# Designing a minibinder against an actinomycete dimethyladenosine transferase

The target is a dimethyladenosine transferase from Actinomycetes, or possibly one domain of it. The structures and binding effects described here, however believable, are computed rather than measured.

Target sequence: MATVQKVDRGARTVARKVTVDAPVDELFVQVADPHRHGELDGSGTVQDKVSGPTAVSTGDRFSVAMKQYGVPYKITSRVTEVVATGDHRVVEWQHPMGHRWRWELASTGPETTEVTESFRYDTAKAPKVLELLKMPAQNAKGIERTLSKLAARYRR

Starting 79-residue binder: QVDLKELLSKEFLEYLKAFWKIVFDPDTAIEMLFARLGITDDDVDELLEIAKKELEKDPDNKALKAIFSYLKKRKKRNQ

Folding the sequences together gives this model.
């Protein structure tokens, strides 16, 4: 039973980690493909609503089509970092409001990976407003859910 | 419990302006943010008073104008 744990990644950053029974690159191809993010987080985001590369590089953009109160709009994110060196993989992207999502994958064996997901909002346009909106607390719960589902998917 | 003055702070107004550019509809942007903050119809009169005072100080502020217009429409729908 993998346990989701808190991780300190600095001020105005919410981070959690879990051990997943999967090779690092099996997870990396999912994180690096925005069309698969709905599978990762269990949200069920349909692939027709996502556009962008299927394997992102630093500087790439990807978009998610959204609709609220009958108004369609698009969230376009910019990939700020992709690392694939040694046992270490990173994918990070920035939301247009300036906060970032970061995935760090560290191979701990041929079939095991330490996965860390972070919501970074020190980079946001108005970090105090995000706190007023309770986004860090709500995203902490979302990250815990995502990592728990991911670990359960690969358990055994 | 949110401090209603914080909703009309310089920082919140800048956040709203940035978010509004994504949504392309200021009423929808305001509705989304206010819903997340738990703003109810009971808060509308107080918010209108604060927005009116802030507009007197900064009458060309687009975000303040949008919030004031939204609140006036919301108040009318509740009557």
């Amino acid at each position: 039973m993998a346990t989701v744990q808190k991780v300190d990644r600095g001020a105005r950053t919410v981070a959690r980690k879990v051990t997943v029974d999967a090779p690092v690159d099996e997870l990396f191809v999912q994180v690096a493909d925005p069309h698969r993010h709905g599978e990762l987080d269990g949200s069920g985001t349909v692939q027709d609503k996502v556009s962008g590369p299927t394997a992102v590089s630093t500087g790439d953009r990807f978009s998610v089509a959204m609709k609220q109160y009958g108004v369609p709009y698009k969230i376009t994110s910019r990939v700020t970092e992709v690392v694939a060196t040694g046992d270490h993989r990173v994918v990070e992207w920035q939301h247009p409001m300036g906060h970032r999502w970061r995935w760090e994958l560290a191979s701990t064996g041929p079939e095991t990976t330490e996965v860390t997901e972070s919501f970074r909002y020190d980079t946001a346009k108005a970090p105090k407003v995000l706190e007023l909106l309770k986004m860090p607390a709500q995203n902490a719960k979302g990250i815990e859910r995502t990592l728990s589902k991911l670990a359960a998917r690969y358990r055994r | 419990q949110v401090d209603l003055k914080e909703l009309l702070s310089k920082e919140f107004l800048e956040y709203l302006k940035a978010f509004w550019k994504i949504v392309f509809d200021p009423d929808t942007a305001i509705e989304m943010l206010f819903a997340r903050l738990g703003i109810t119809d009971d808060d509308v009169d107080e918010l209108l008073e604060i927005a009116k005072k802030e507009l007197e100080k900064d009458p060309d502020n687009k975000a303040l104008k949008a919030i004031f217009s939204y609140l006036k429409k919301r108040k009318k729908r509740n009557q």

The binder sits mainly on its second and third helices. On helix 2, Tyr15 lies among target Met97, Ala126, Val129, Leu130 and Leu133, while Ala18, Phe19 and Ile22 gather around target Met97. Helix 3 runs from target Tyr69 and Val71 across to Leu132 and Leu133. Most of this surface is hydrophobic.

Variant 1. Changing glutamate 11 to proline, phenylalanine 19 to valine and leucine 37 to phenylalanine gives a large predicted loss. The original residues meet target Ala126, Val129, Met97, Leu132 and Leu133, but the variant cannot be placed reliably. Proline may disturb helix 2, though no single replacement can be blamed.

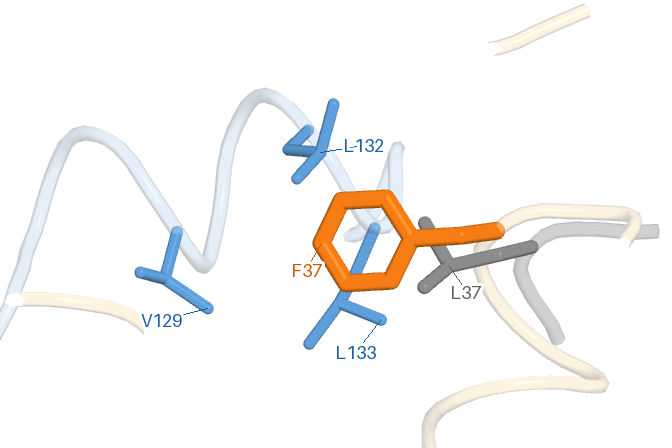
Leucine 37 (gray) to phenylalanine (orange), overlaid on the earlier design's pose, with target Val129, Leu132 and Leu133 (blue). The close-ups each come from a single predicted structure, whose polar contacts are dashed; the text goes by what most predictions agree on, which may be fewer bonds.

Variant 2. Glutamate 11 to isoleucine makes a much poorer predicted binder. Glutamate rests against target Ala126 and Val129, whereas isoleucine leaves no dependable binding arrangement. Despite its nonpolar neighbors, this position may prefer a polar side chain.

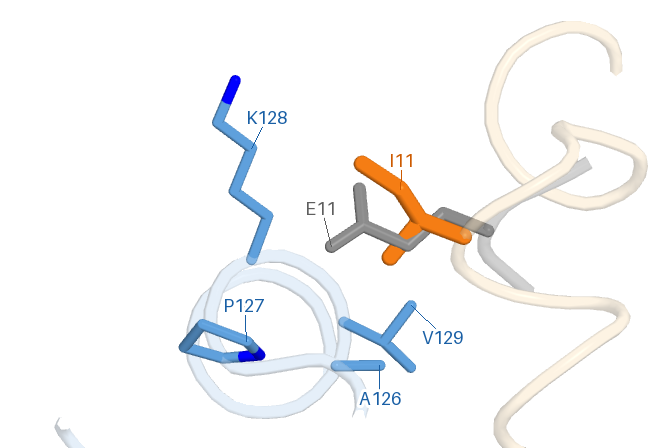
Glutamate 11 to isoleucine, with target Ala126, Pro127, Lys128 and Val129.

Variant 3. Together, phenylalanine 12 to tryptophan, isoleucine 22 to valine and methionine 32 to isoleucine are predicted to weaken binding. Position 12 now only grazes target Val129, Val22 keeps target Pro96 but loses Met97, and Ile32 trades target Gln68 for Val71 and Tyr73. Binder Arg36 also moves a hydrogen bond from target Gln138 to Gln68. Looser packing along helix 2 may contribute.

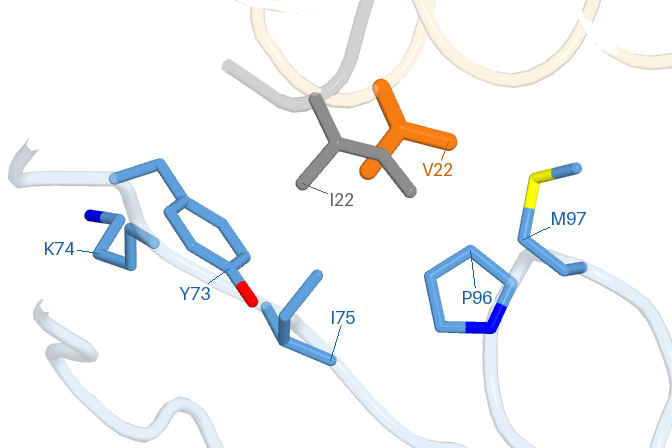
Isoleucine 22 to valine, with target Tyr73, Lys74, Ile75, Pro96 and Met97.

Variant 4. Tyrosine 15 to isoleucine is predicted to be strongly deleterious. The tyrosine ring spans the gap between target Met97 and the helix bearing Val129, Leu130 and Leu133, and without it the binder finds no convincing placement. A shorter, branched side chain probably cannot fill that space.

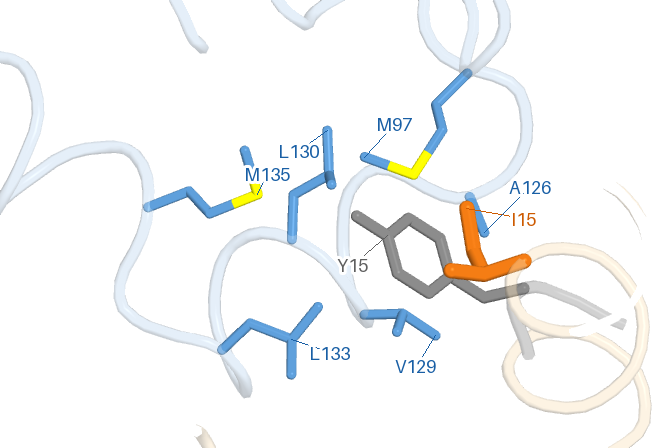
Tyrosine 15 to isoleucine, with target Met97, Ala126, Val129, Leu130, Leu133 and Met135.

Variant 5. Methionine 32 to serine leaves the design far less likely to bind, by the model. Methionine reaches from helix 3 to target Gln68 and Tyr69, while serine makes no lasting contact. It is presumably too short and polar to cover the tyrosine ring.

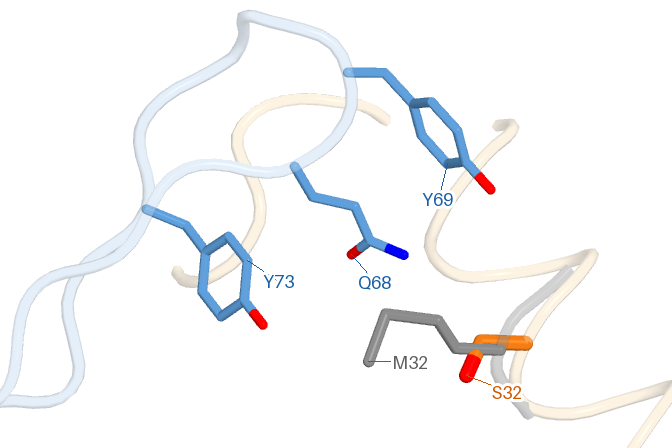
Methionine 32 to serine, with target Gln68, Tyr69 and Tyr73.

Variant 6. Arginine 36 to tryptophan brings a predicted loss. Both side chains lie against target Leu133 and Met135, but only arginine hydrogen-bonds to the Leu133 backbone and to target Gln138. Aromatic bulk apparently does not make up for those polar links.

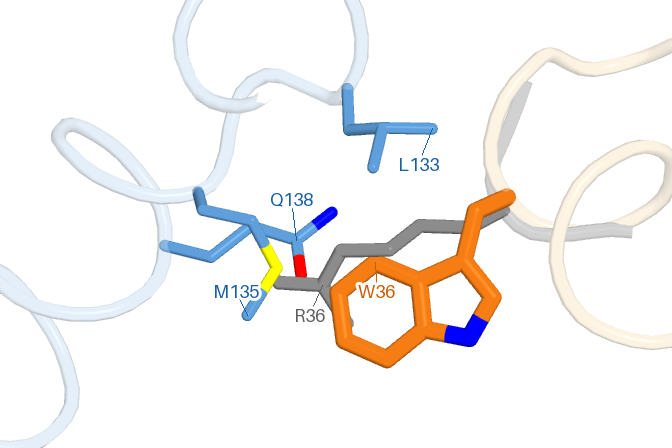
Arginine 36 to tryptophan, with target Leu133, Met135 and Gln138.

Variant 7. Glutamate 6 to alanine is predicted to be neutral, and is not kept. Glutamate on helix 1 leans on target Leu132, while alanine makes no persistent contact, suggesting that this interaction contributes little.

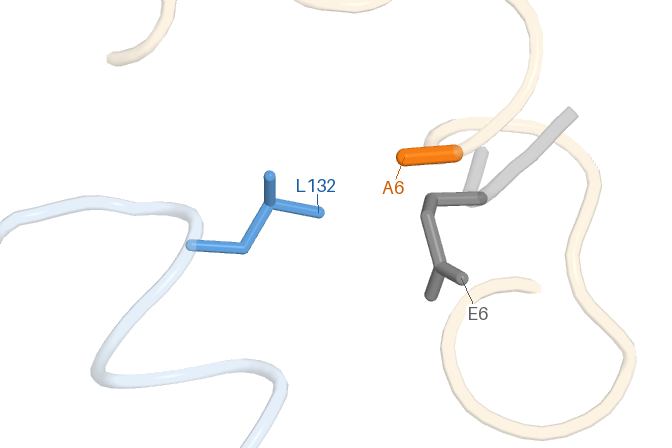
Glutamate 6 to alanine, with target Leu132.

Variant 8. Isoleucine 22 to glutamine is predicted to weaken binding greatly. Isoleucine covers target Pro96 and Met97, whereas glutamine merely brushes Pro96 and the target strand from Tyr73 to Ile75. Binder Ala18, Phe19 and Val23 lose contacts too, so a polar amide on this nonpolar patch seems to unsettle its neighbors.

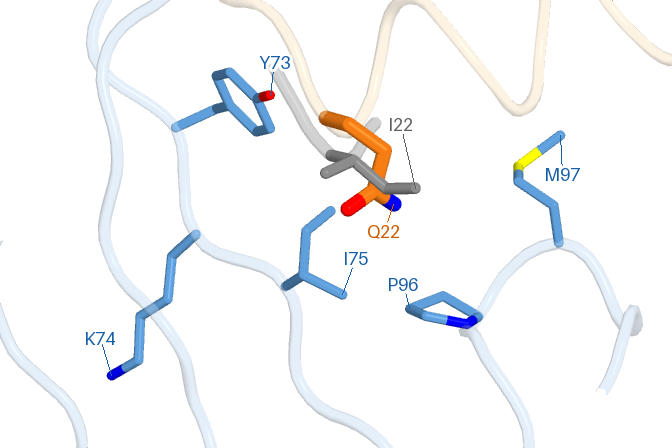
Isoleucine 22 to glutamine, with target Tyr73, Lys74, Ile75, Pro96 and Met97.

Variant 9. Glutamate 6 to glutamine leaves predicted binding about the same, and is not kept. Position 6 again lets go of target Leu132, and binder Phe12 comes away from target Val129. Neither contact appears essential.

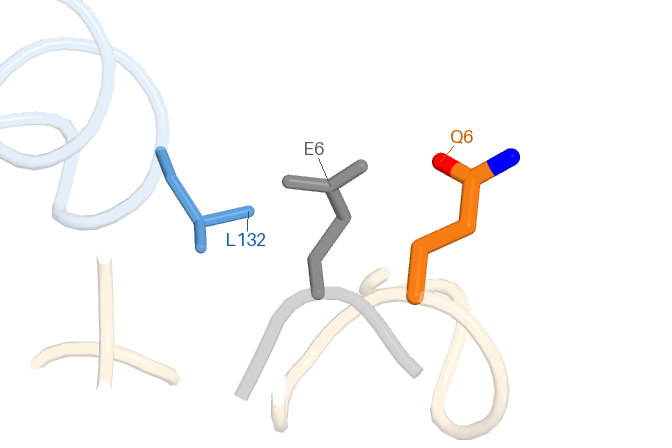
Glutamate 6 to glutamine, with target Leu132.

Variant 10. Combining leucine 7 to tyrosine, alanine 18 to proline and leucine 37 to phenylalanine yields a much poorer predicted binder. Originally Leu7 skims target Leu132, Ala18 meets target Met97 and Lys125, and Leu37 meets target Leu132 and Leu133. The variant has no trustworthy pose. Proline within helix 2 or crowding by either ring could be responsible.

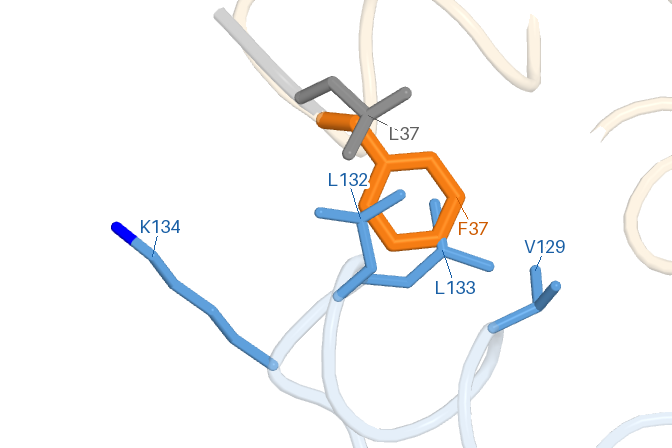
Leucine 37 to phenylalanine, overlaid on the earlier design's pose, with target Val129, Leu132, Leu133 and Lys134.

Variant 11. Phenylalanine 12 to tryptophan, now alone, causes a large predicted loss. Both rings rest on target Val129, so the contacts do not explain the result. The loss exceeds that of variant 3, whose other replacements may partly offset it.

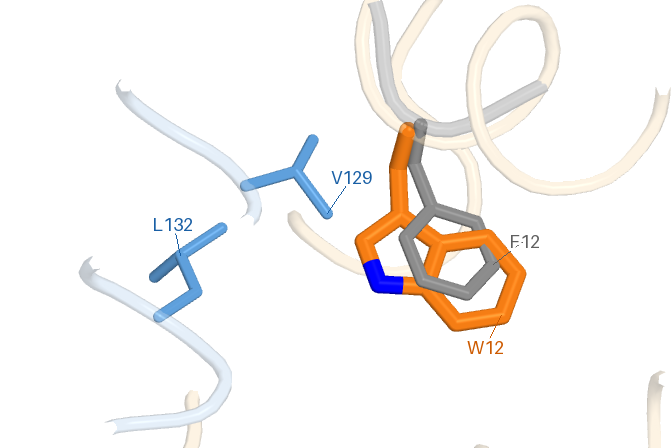
Phenylalanine 12 to tryptophan, with target Val129 and Leu132.

Variant 12. Glutamate 11 to phenylalanine is predicted to be highly deleterious. The ring loses glutamate's contact with target Ala126 and scarcely reaches Val129. As with isoleucine, a hydrophobic side chain seems ill suited here.

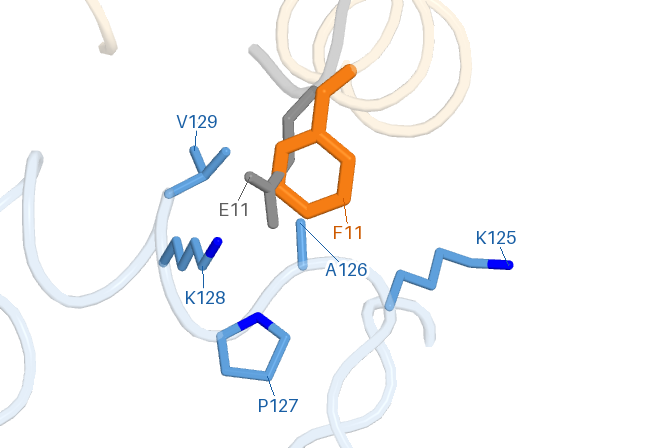
Glutamate 11 to phenylalanine, with target Lys125 through Val129.

Variant 13. Leucine 37 to valine is predicted to strengthen binding, and this variant succeeds the starting design as the running best. Valine keeps target Leu133 but gives up Leu132, and binder Ala18 parts from target Lys125. These lost contacts do not explain a gain, though a smaller side chain may let helix 3 settle more comfortably.

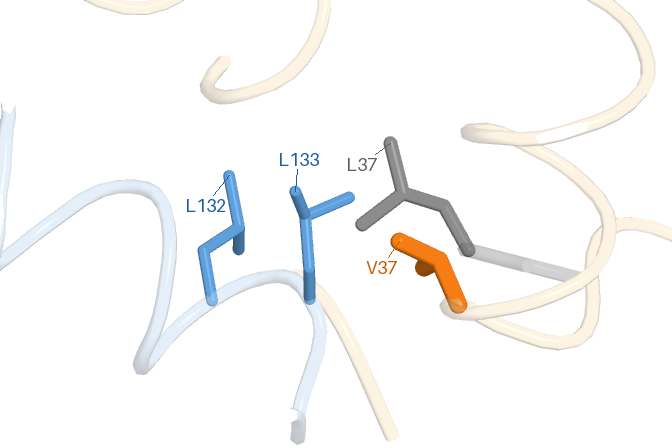
Leucine 37 to valine, with target Leu132 and Leu133.

Variant 14. Glutamate 11 to aspartate, threonine 28 to valine and leucine 64 to alanine give a predicted gain, and all three are carried forward. Val28, with a methyl in place of a hydroxyl, keeps target Val71 and adds Tyr69. Position 11 stays acidic and only lightly engaged, while position 64, on helix 5, has no stable target contact before or after. Binder Val37 gains target Leu132 and a backbone hydrogen bond to target Lys134. Better seating of helix 3 is plausible, but no replacement can take sole credit.

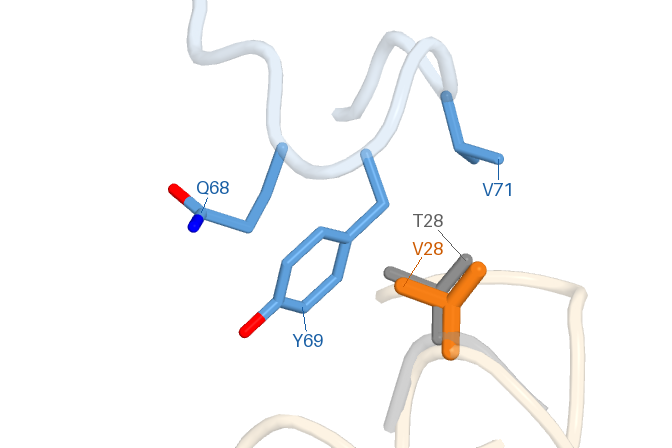
Threonine 28 to valine, with target Gln68, Tyr69 and Val71.

Variant 15. Phenylalanine 12 to serine makes a far poorer predicted binder than the running best. Serine hardly reaches target Val129 and Leu132, which the ring covers. The binder shifts, and its Leu7, Val28 and Leu33 lose contacts, suggesting that the ring helps brace the wider interface.

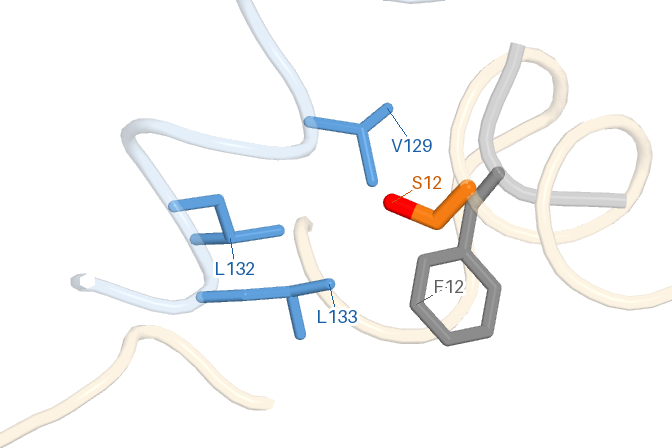
Phenylalanine 12 to serine, with target Val129, Leu132 and Leu133.

Variant 16. With phenylalanine 19 to methionine, valine 28 to threonine and glutamate 31 to glutamine, predicted binding weakens sharply. Position 19 loosens its hold on target Met97, Thr28 loses target Tyr69, and Gln31 only skims that ring. Binder Leu7 and Val37 also lose target Leu132, and the hydrogen bond to target Lys134 disappears. The individual effects cannot be separated.

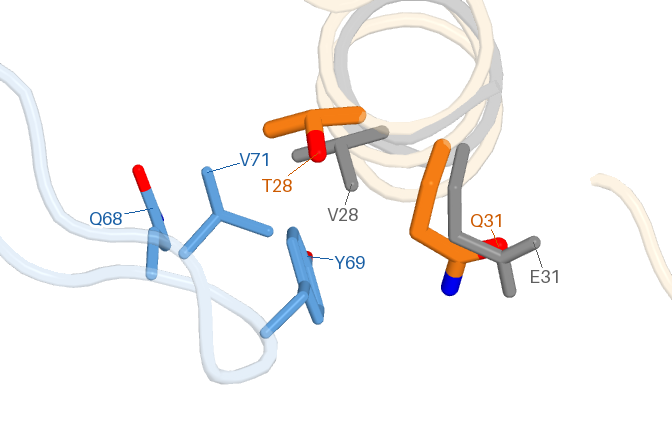
Valine 28 to threonine and glutamate 31 to glutamine, with target Gln68, Tyr69 and Val71.

Variant 17. Glutamate 6 to glutamine, leucine 7 to isoleucine and phenylalanine 19 to leucine produce a large predicted loss. Gln6 still meets target Leu132 and Leu19 still meets target Met97, but Ile7 eases off Leu132 and binder Val37 loses its backbone hydrogen bond. These modest changes explain the outcome only in part.

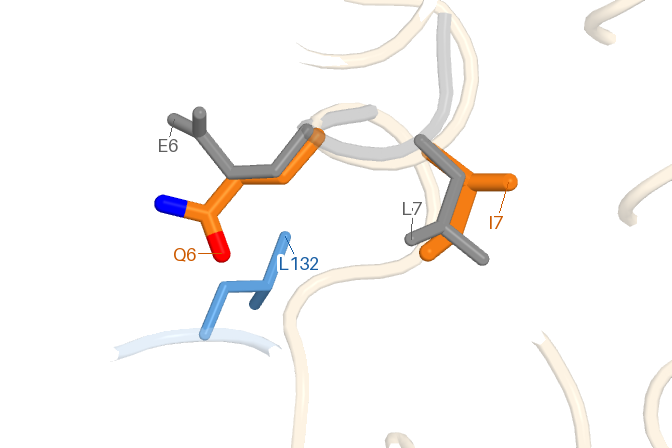
Glutamate 6 to glutamine and leucine 7 to isoleucine, with target Leu132.

Variant 18. Alanine 18 to aspartate is predicted to be beneficial, and joins the running best. Aspartate retains alanine's contact with target Met97 and adds a salt bridge to target Lys125, a charge pairing that probably drives the gain. Binder Asp11 also settles against target Ala126, and binder Met32 against target Tyr73.

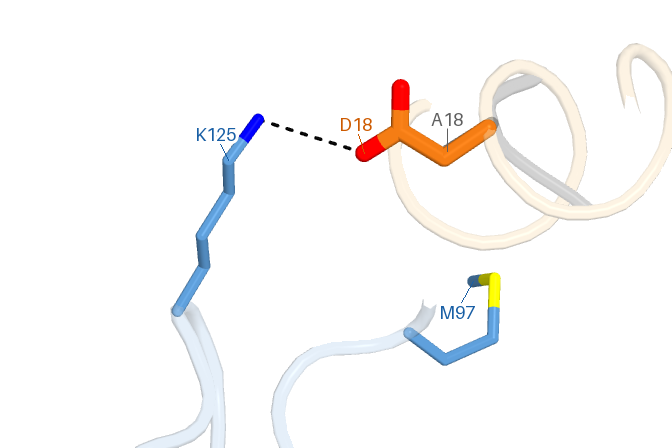
Alanine 18 to aspartate, with target Met97 and Lys125.

The overall best is variant 18, a far better predicted binder than the start, with a confidently modelled interface. It carries glutamate 11 to aspartate, alanine 18 to aspartate, threonine 28 to valine, leucine 37 to valine and leucine 64 to alanine.

Final sequence: QVDLKELLSKDFLEYLKDFWKIVFDPDVAIEMLFARVGITDDDVDELLEIAKKELEKDPDNKAAKAIFSYLKKRKKRNQ

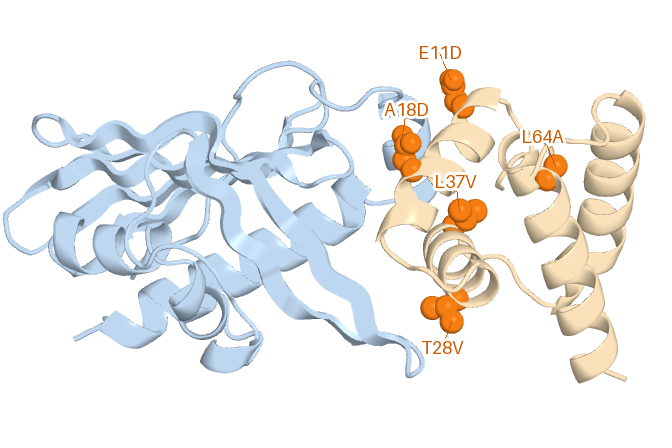
The final complex, with the target pale blue, the binder pale orange and side chains that differ from the start as orange spheres.

Against this target, the predictions favor closely fitted hydrophobic side chains with a few polar partners. On binder helix 2, they favor Tyr15 between target Met97 and Leu133, Phe12 beside target Leu132, and nonpolar Ile22 over target Pro96 and Met97. Acidic residues suit position 11 and position 18, where aspartate pairs with target Lys125. Binder Phe19 seems worth keeping, although it is never replaced alone. On helix 3, they favor the long Met32 against target Tyr69, Arg36 for its hydrogen bond to target Gln138, compact Val37 by target Leu132 and Leu133, and possibly Val28. Binder position 6 is tolerant.

The predictions disfavor polar replacements at binder positions 12, 22 and 32, large hydrophobic residues at 11, tryptophan at 12 or 36, and removal of the ring at 15. Proline in helix 2 and phenylalanine at 37 also look risky, though that evidence comes only from combined replacements.